# Fitting a helical minibinder to AcuB

The starting design is a 65-residue minibinder that lays its first two helices against a bacterial target, the putative acetoin utilization protein AcuB. Helix 1 faces target loops rich in acidic residues, while helix 2 rests against a target helix with both oily and polar side chains.

Target sequence: MELSIADIMVTRVVTVEMDDRLQLVKEIFDQASFHHLPVVDEDGTLSGMLSERDLLRAISPHIGAIGETNRDQETLLKRVHQVMTREPVTIAPHKSLDDASLLMLEYSIGSLPVLEDGKLVGIITWKDLLRAYSHLGRRP

Starting design: MTAREWAEREVRRWIAHGSGSEIAEIIARHVIEDYVRDNPEYRRALMEAAREHDRVYYEFLKRHA

Folding the sequences together gives this model.
């Protein structure tokens, strides 16, 4: 039996839009266990990808610190499109777990948006792959 | 894009993230701050669209917008 990305991907994906501000992104990452956000337009087309690392590089390191200024807070007003990766590496739902693993290794990334006909249909992370592989390794 | 078209899009975003979910409410609070606070037309359109499509969103907006 051969598993595909469609069999294990997360289909209820949290997304943001290009005109959202980084303040929203920060609050999402502060509350979530995931570290990447697909950026979609109103019809579900993938416009980009934004990682927690991208966020941290774009905002002031003084946010939340004693010396924080209004200028530091203004870095949170940047828009998603100003910092997102515009042509992220993606994968199709019929691909194998090995295909996803090799892409993640090749591009040094931990998450892949799953696209079908240009539309976001899911997301898969390295943790999802590890979970799936651990169950396959236990089959007699 | 008209205020009503924008509001319909935002109601769809709320529903897509799970009506009343923690994530949907986080997104909605930022939508209120960024678009609604300073624009009565957008506030009215969003309240009307939410009233028509998702009562949970409408009640949230009454408390926060």
């Amino acid at each position: 039996m051969e598993l595909s990305i469609a069999d294990i991907m997360v289909t209820r994906v949290v997304t943001v839009e290009m005109d959202d501000r980084l303040q929203l992104v920060k609050e999402i990452f502060d509350q979530a266990s995931f570290h990447h956000l697909p950026v979609v337009d109103e019809d579900g087309t993938l416009s980009g990808m934004l990682s927690e690392r991208d966020l941290l590089r774009a905002i002031s390191p003084h946010i939340g610190a004693i010396g924080e200024t209004n200028r530091d807070q203004e870095t949170l007003l940047k828009r998603v499109h100003q910092v997102m990766t515009r042509e992220p590496v993606t994968i199709a739902p019929h691909k194998s777990l090995d295909d996803a693993s090799l892409l993640m290794l090749e591009y040094s990334i931990g998450s892949l948006p799953v696209l079908e006909d240009g539309k976001l249909v899911g997301i898969i992370t390295w943790k999802d792959l590890l979970r799936a592989y651990s169950h396959l390794g236990r089959r007699p | 894009m008209t205020a009503r078209e924008w509001a319909e899009r935002e109601v769809r975003r709320w529903i897509a993230h799970g009506s009343g979910s923690e994530i949907a409410e986080i997104i909605a609070r930022h939508v209120i701050e960024d678009y609604v606070r300073d624009n009565p037309e957008y506030r009215r359109a969003l309240m009307e669209a939410a009233r028509e499509h998702d009562r949970v969103y409408y009640e949230f907006l009454k408390r926060h917008a």

On helix 1, the binder's Arg9 and Arg13 form salt bridges with the acidic loops, and His17 reaches the target backbone. On helix 2, Ile23, Ile26 and Ile27 make a hydrophobic patch, with Ile23 against target Val14. Further along, the binder's Arg29 and His30 converge on target Glu27.

All structures and binding outcomes here are computed predictions, and none comes from an experiment. Each design is made from, and compared with, the best one so far, called the parent sequence.

## The hydrophobic patch and its borders

Q: Binder Ile26 rests against target Glu27 and Gln31. What does Ile26→Phe do?

A: The design is predicted to bind far worse, and no reliable bound arrangement emerges. A rigid aromatic ring is probably too bulky for the space that isoleucine fills against the target helix.

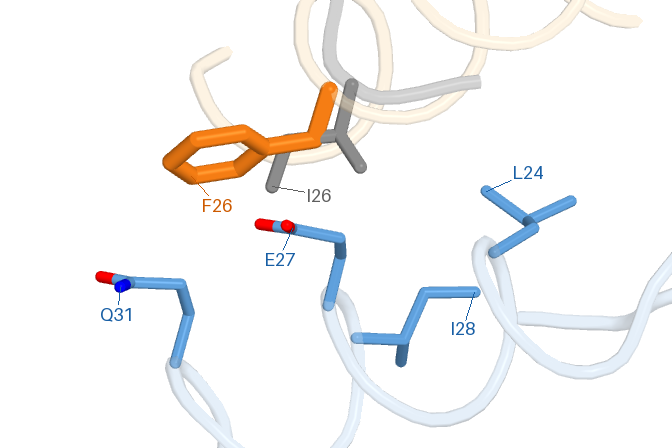
Ile26→Phe, with the old side chain in gray, the new one in orange, and target Leu24, Glu27, Ile28 and Gln31 in blue. Here and below, any dashes link polar atoms that lie close in one sampled model; the text follows the consensus of the predictions, so the two can differ.

Q: Binder His17 touches target Val14 and hydrogen bonds to the backbone of Thr15. What happens when His17→Phe is combined with Ile26→Glu, at the position facing target Glu27 and Gln31?

A: Predicted affinity decreases sharply, leaving the binder's placement uncertain. Phenylalanine cannot make histidine's hydrogen bond, and glutamate would bring a negative charge near target Glu27. Either change, or both, could be responsible.

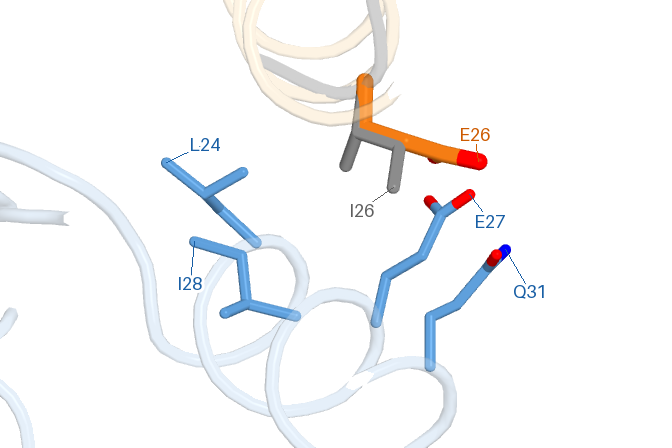
Ile26→Glu, with the variant laid onto the earlier design's pose beside target Leu24, Glu27, Ile28 and Gln31.

Q: Binder Asp34, on helix 2, only grazes target Arg21. How does the longer acid of Asp34→Glu fare?

A: The change is predicted to be tolerated, with about the same affinity, and is not carried forward. Glu34 lies against target Arg21 and forms salt bridges with it and Arg79. The cost of ordering a longer side chain and shedding its water may offset those pairings.

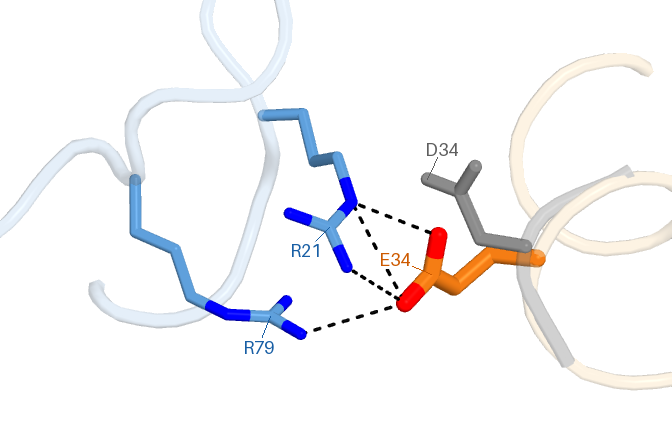
Asp34→Glu with target Arg21 and Arg79.

Q: Binder Ile27 sits against target Leu24. What follows from Ile27→Ser?

A: This design is expected to be a much weaker binder, and it cannot be placed on the target with confidence. Small, polar serine probably leaves target Leu24 without the hydrophobic cover that isoleucine provides.

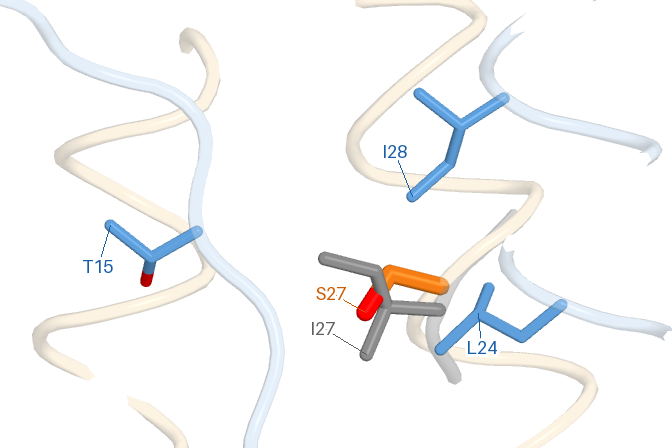
Ile27→Ser with target Thr15, Leu24 and Ile28.

Q: Back at binder Asp34, in glancing contact with target Arg21, what is the effect of Asp34→Leu?

A: Predicted affinity is lower, even though Leu34 settles against target Arg21 and binder His30 gains packing against target Glu27. Since aspartate and glutamate perform alike here, the likely loss is the negative charge near the target's arginines.

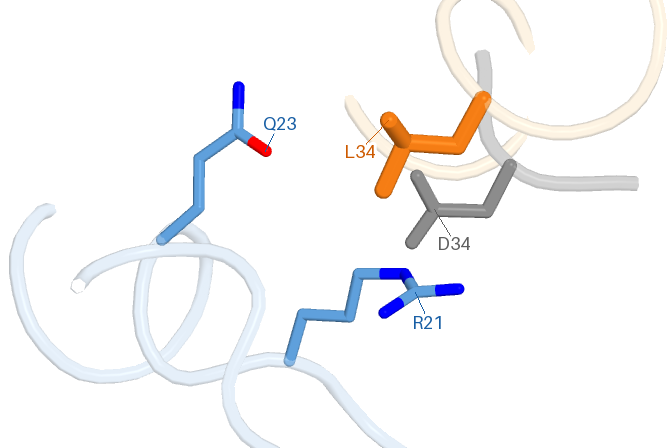
Asp34→Leu with target Arg21 and Gln23.

## The acidic loops and the scaffold behind the interface

Q: Binder Arg9 forms a salt bridge with target Glu17 and leans on Glu42. What comes of Arg9→Lys?

A: The design is predicted to bind better and becomes the parent sequence. Lys9 keeps the same salt bridge and the same contact with target Glu42, so the contacts do not explain the gain. Its smaller charged tip may fit more easily.

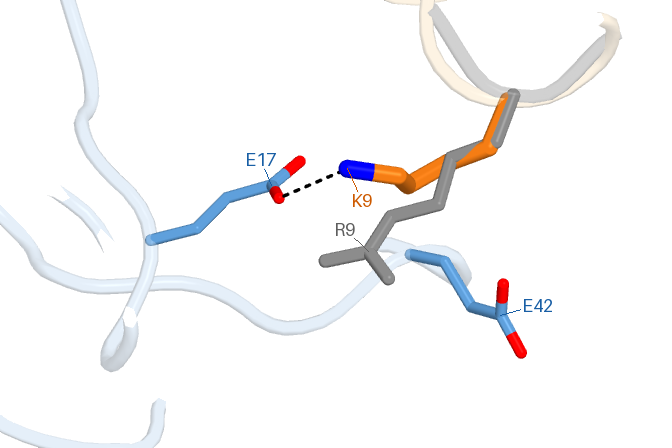
Arg9→Lys with target Glu17 and Glu42.

Q: Binder His53, on helix 3, has no persistent contact with the target. How does His53→Glu turn out?

A: It is predicted to be severely damaging, with no well-defined complex. No lost contact accounts for this. The new acid might disturb the binder's fold or make its overall charge less suited to an acidic site.

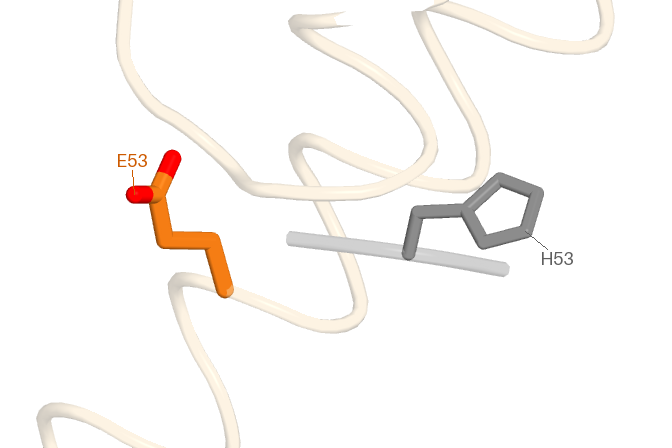
His53→Glu, with the variant laid onto the earlier design's pose and no target residue close enough to draw.

Q: Binder Glu33 lies on helix 2 without steadily touching the target. What does shortening it, Glu33→Asp, do?

A: Predicted affinity increases, and Asp33 joins Lys9 in the parent sequence. The aspartate makes no lasting target contact either, so the benefit is presumably indirect, perhaps a shift in the local shape of the helix.

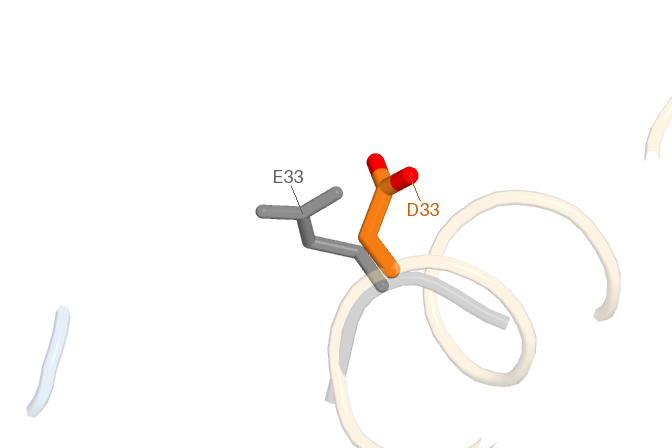
Glu33→Asp, with no target residue near enough to show.

Q: Binder Val31, also on helix 2, has no regular partner on the target. What happens with Val31→Ala?

A: The result is expected to be a far weaker binder. Ala31 also stays out of steady contact, so the interface offers no direct explanation. Valine may help fill the binder's own core and hold helix 2 in position.

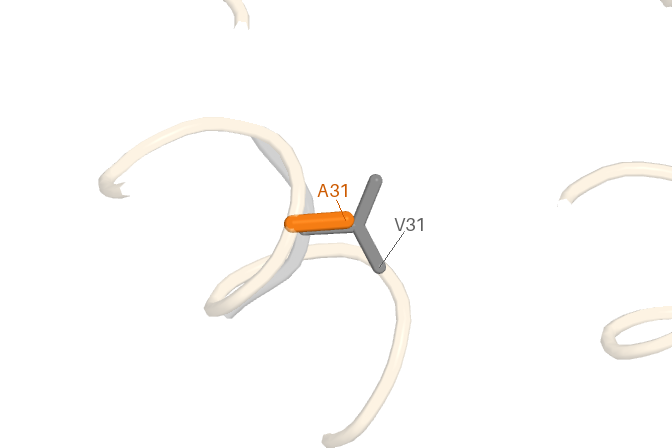
Val31→Ala, with no target residue within drawing range.

Q: Binder Lys62, on helix 4, makes no sustained target contact. What is the effect of reversing its charge with Lys62→Glu?

A: Predicted affinity is much lower, and the binding arrangement becomes uncertain. The contacts give no reason. As with His53→Glu, the binder grows more negative, which could upset its internal charge pairs or its approach to the acidic site.

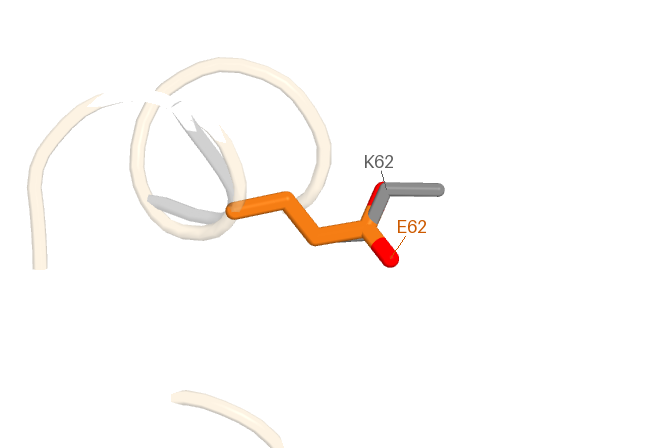
Lys62→Glu, with the variant laid onto the earlier design's pose and no target residue close enough to appear.

## Where helix 1 meets the target loops

Q: Binder His17 contacts target Val14 and the backbone of Thr15. What does His17→Phe do on its own?

A: The design is predicted to bind far worse, with no dependable placement on the target. The change therefore needs no help from Ile26→Glu to do harm. Losing the backbone hydrogen bond is a likely cause, though the larger ring may also crowd the loop.

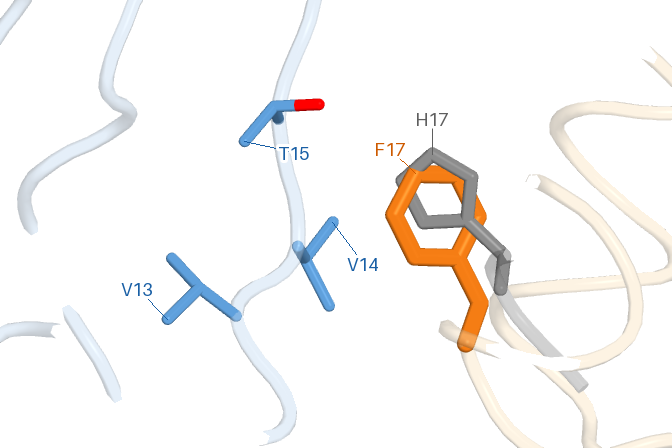
His17→Phe with target Val13, Val14 and Thr15.

Q: Binder Glu10 sits near another negative charge, target Glu17. How does Glu10→Gly fare?

A: Predicted affinity is essentially unchanged, and the parent sequence keeps Glu10. Gly10 has no steady contact with the target. Any relief from repulsion may be cancelled by glycine's tendency to loosen a helix.

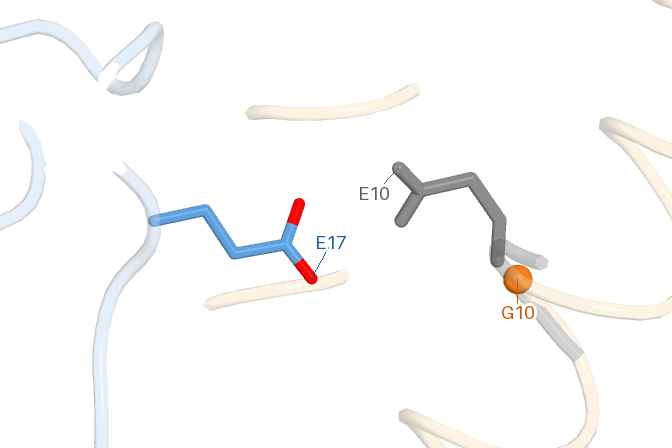
Glu10→Gly with target Glu17.

## Polar contacts along both interface helices

Q: Binder His30 nestles against target Gln23 and Leu24 and hydrogen bonds to Glu27. What follows from His30→Val?

A: The change is predicted to be very damaging, and no convincing complex forms. Valine is shorter and its side chain cannot hydrogen bond, so it probably gives up both reach and the link to target Glu27.

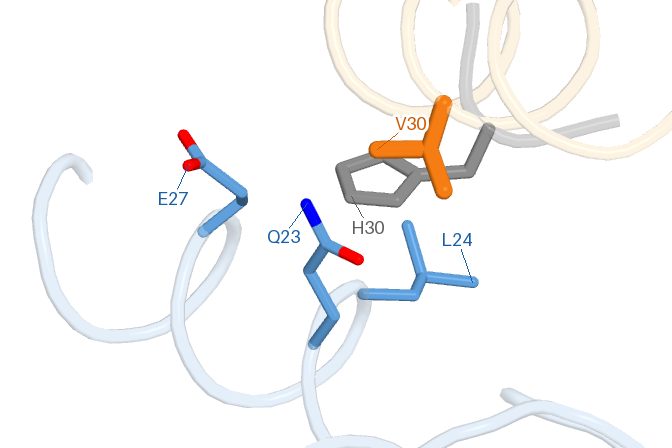
His30→Val with target Gln23, Leu24 and Glu27.

Q: Binder Ile15 has no steady target contact, while Tyr35 just brushes target Asp19 and Arg79. What do Ile15→Leu and Tyr35→Lys do together?

A: This design is expected to be a stronger binder, and both changes enter the parent sequence. Leu15 stays off the target, and Lys35 sits near target Arg79, a pairing of like charges that would normally be unfavorable.

Elsewhere, binder Asp34 now presses against target Arg21 and forms a salt bridge with Arg79, while binder Lys9 adds packing against target Glu17. A small resettling of the interface may explain the gain, but neither change can be credited alone.

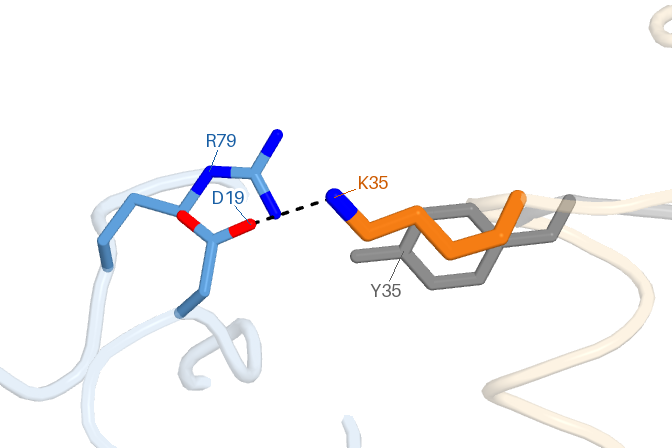
Tyr35→Lys with target Asp19 and Arg79.

Q: Binder His30 still touches target Gln23 and Leu24 and hydrogen bonds to Glu27. What about His30→Met?

A: Predicted affinity decreases steeply, and the binder's position is again unresolved. Methionine has the length that valine lacks, which suggests that reach is not enough. Both lack histidine's flat ring and its ability to donate a hydrogen bond.

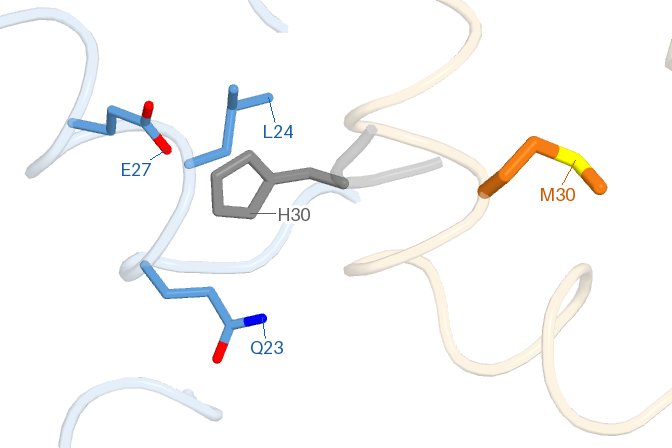
His30→Met, with the variant laid onto the earlier design's pose beside target Gln23, Leu24 and Glu27.

Q: Binder Arg13 lies along target Glu17 and forms salt bridges with it and Asp20. What happens with Arg13→Pro?

A: The design is predicted to bind much worse and yields no trustworthy bound structure. Proline removes the positive charge and is also likely to distort helix 1. This design cannot separate those effects.

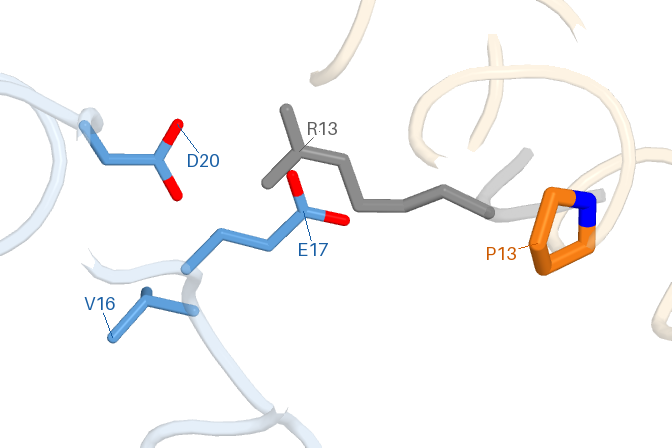
Arg13→Pro, with the variant laid onto the earlier design's pose beside target Val16, Glu17 and Asp20.

Q: Binder Arg29 forms a salt bridge with target Glu27. How does Arg29→Asn turn out?

A: Predicted affinity is far lower, with no clear placement on the target. Asparagine is short and neutral, so loss of the salt bridge is the likely cause, perhaps compounded by its weaker preference for helices.

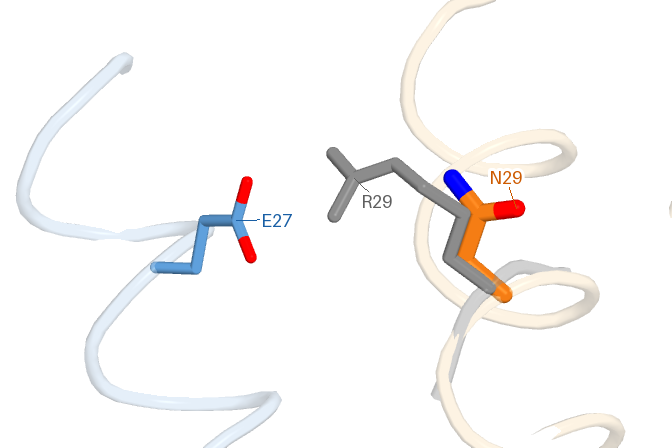
Arg29→Asn with target Glu27.

## What the AcuB surface wants from a binder

The best design carries Arg9→Lys, Ile15→Leu, Glu33→Asp and Tyr35→Lys. It is predicted to bind far better than the starting design, and its interface is modelled with confidence.

Final design: MTAREWAEKEVRRWLAHGSGSEIAEIIARHVIDDKVRDNPEYRRALMEAAREHDRVYYEFLKRHA

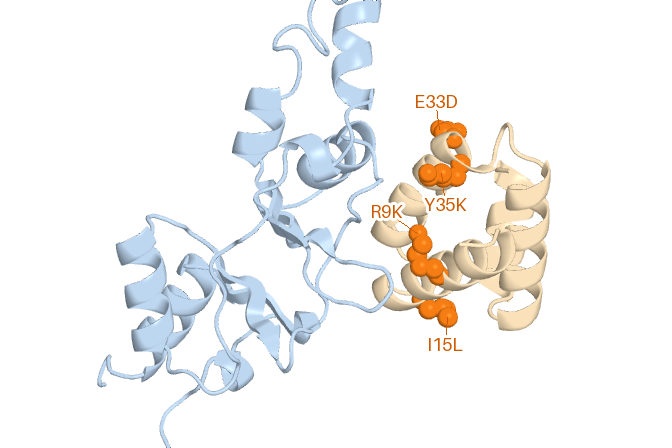
The whole final complex, with the target in pale blue, the binder in pale orange, and side chains that differ from the start as orange spheres.

The predictions favor a hydrophobic center of medium-sized aliphatic side chains: binder Ile23 against target Val14, Ile27 against target Leu24, and Ile26 against target Glu27 and Gln31. They disfavor an aromatic ring at binder position 26 and a small polar residue at 27. Position 23 is untested.

Around that center, they favor well-matched polar partners. Binder His17 hydrogen bonds to the backbone of target Thr15 and binder His30 to target Glu27, and none of the nonpolar replacements tried can stand in for them. Positive side chains suit the target's acids, with lysine preferred to arginine at binder position 9 near target Glu17, arginine at 13 for target Glu17 and Asp20, and arginine at 29 for target Glu27. At binder position 34, near target Arg21 and Arg79, either acid is preferred to leucine.

The predictions also depend on residues outside the main contacts. They favor the binder's Asp33, and Leu15 with Lys35 as a pair. They argue against proline at 13, trimming Val31 to alanine, and glutamate at 53 or 62, so a position that does not touch the target should not be assumed free to change.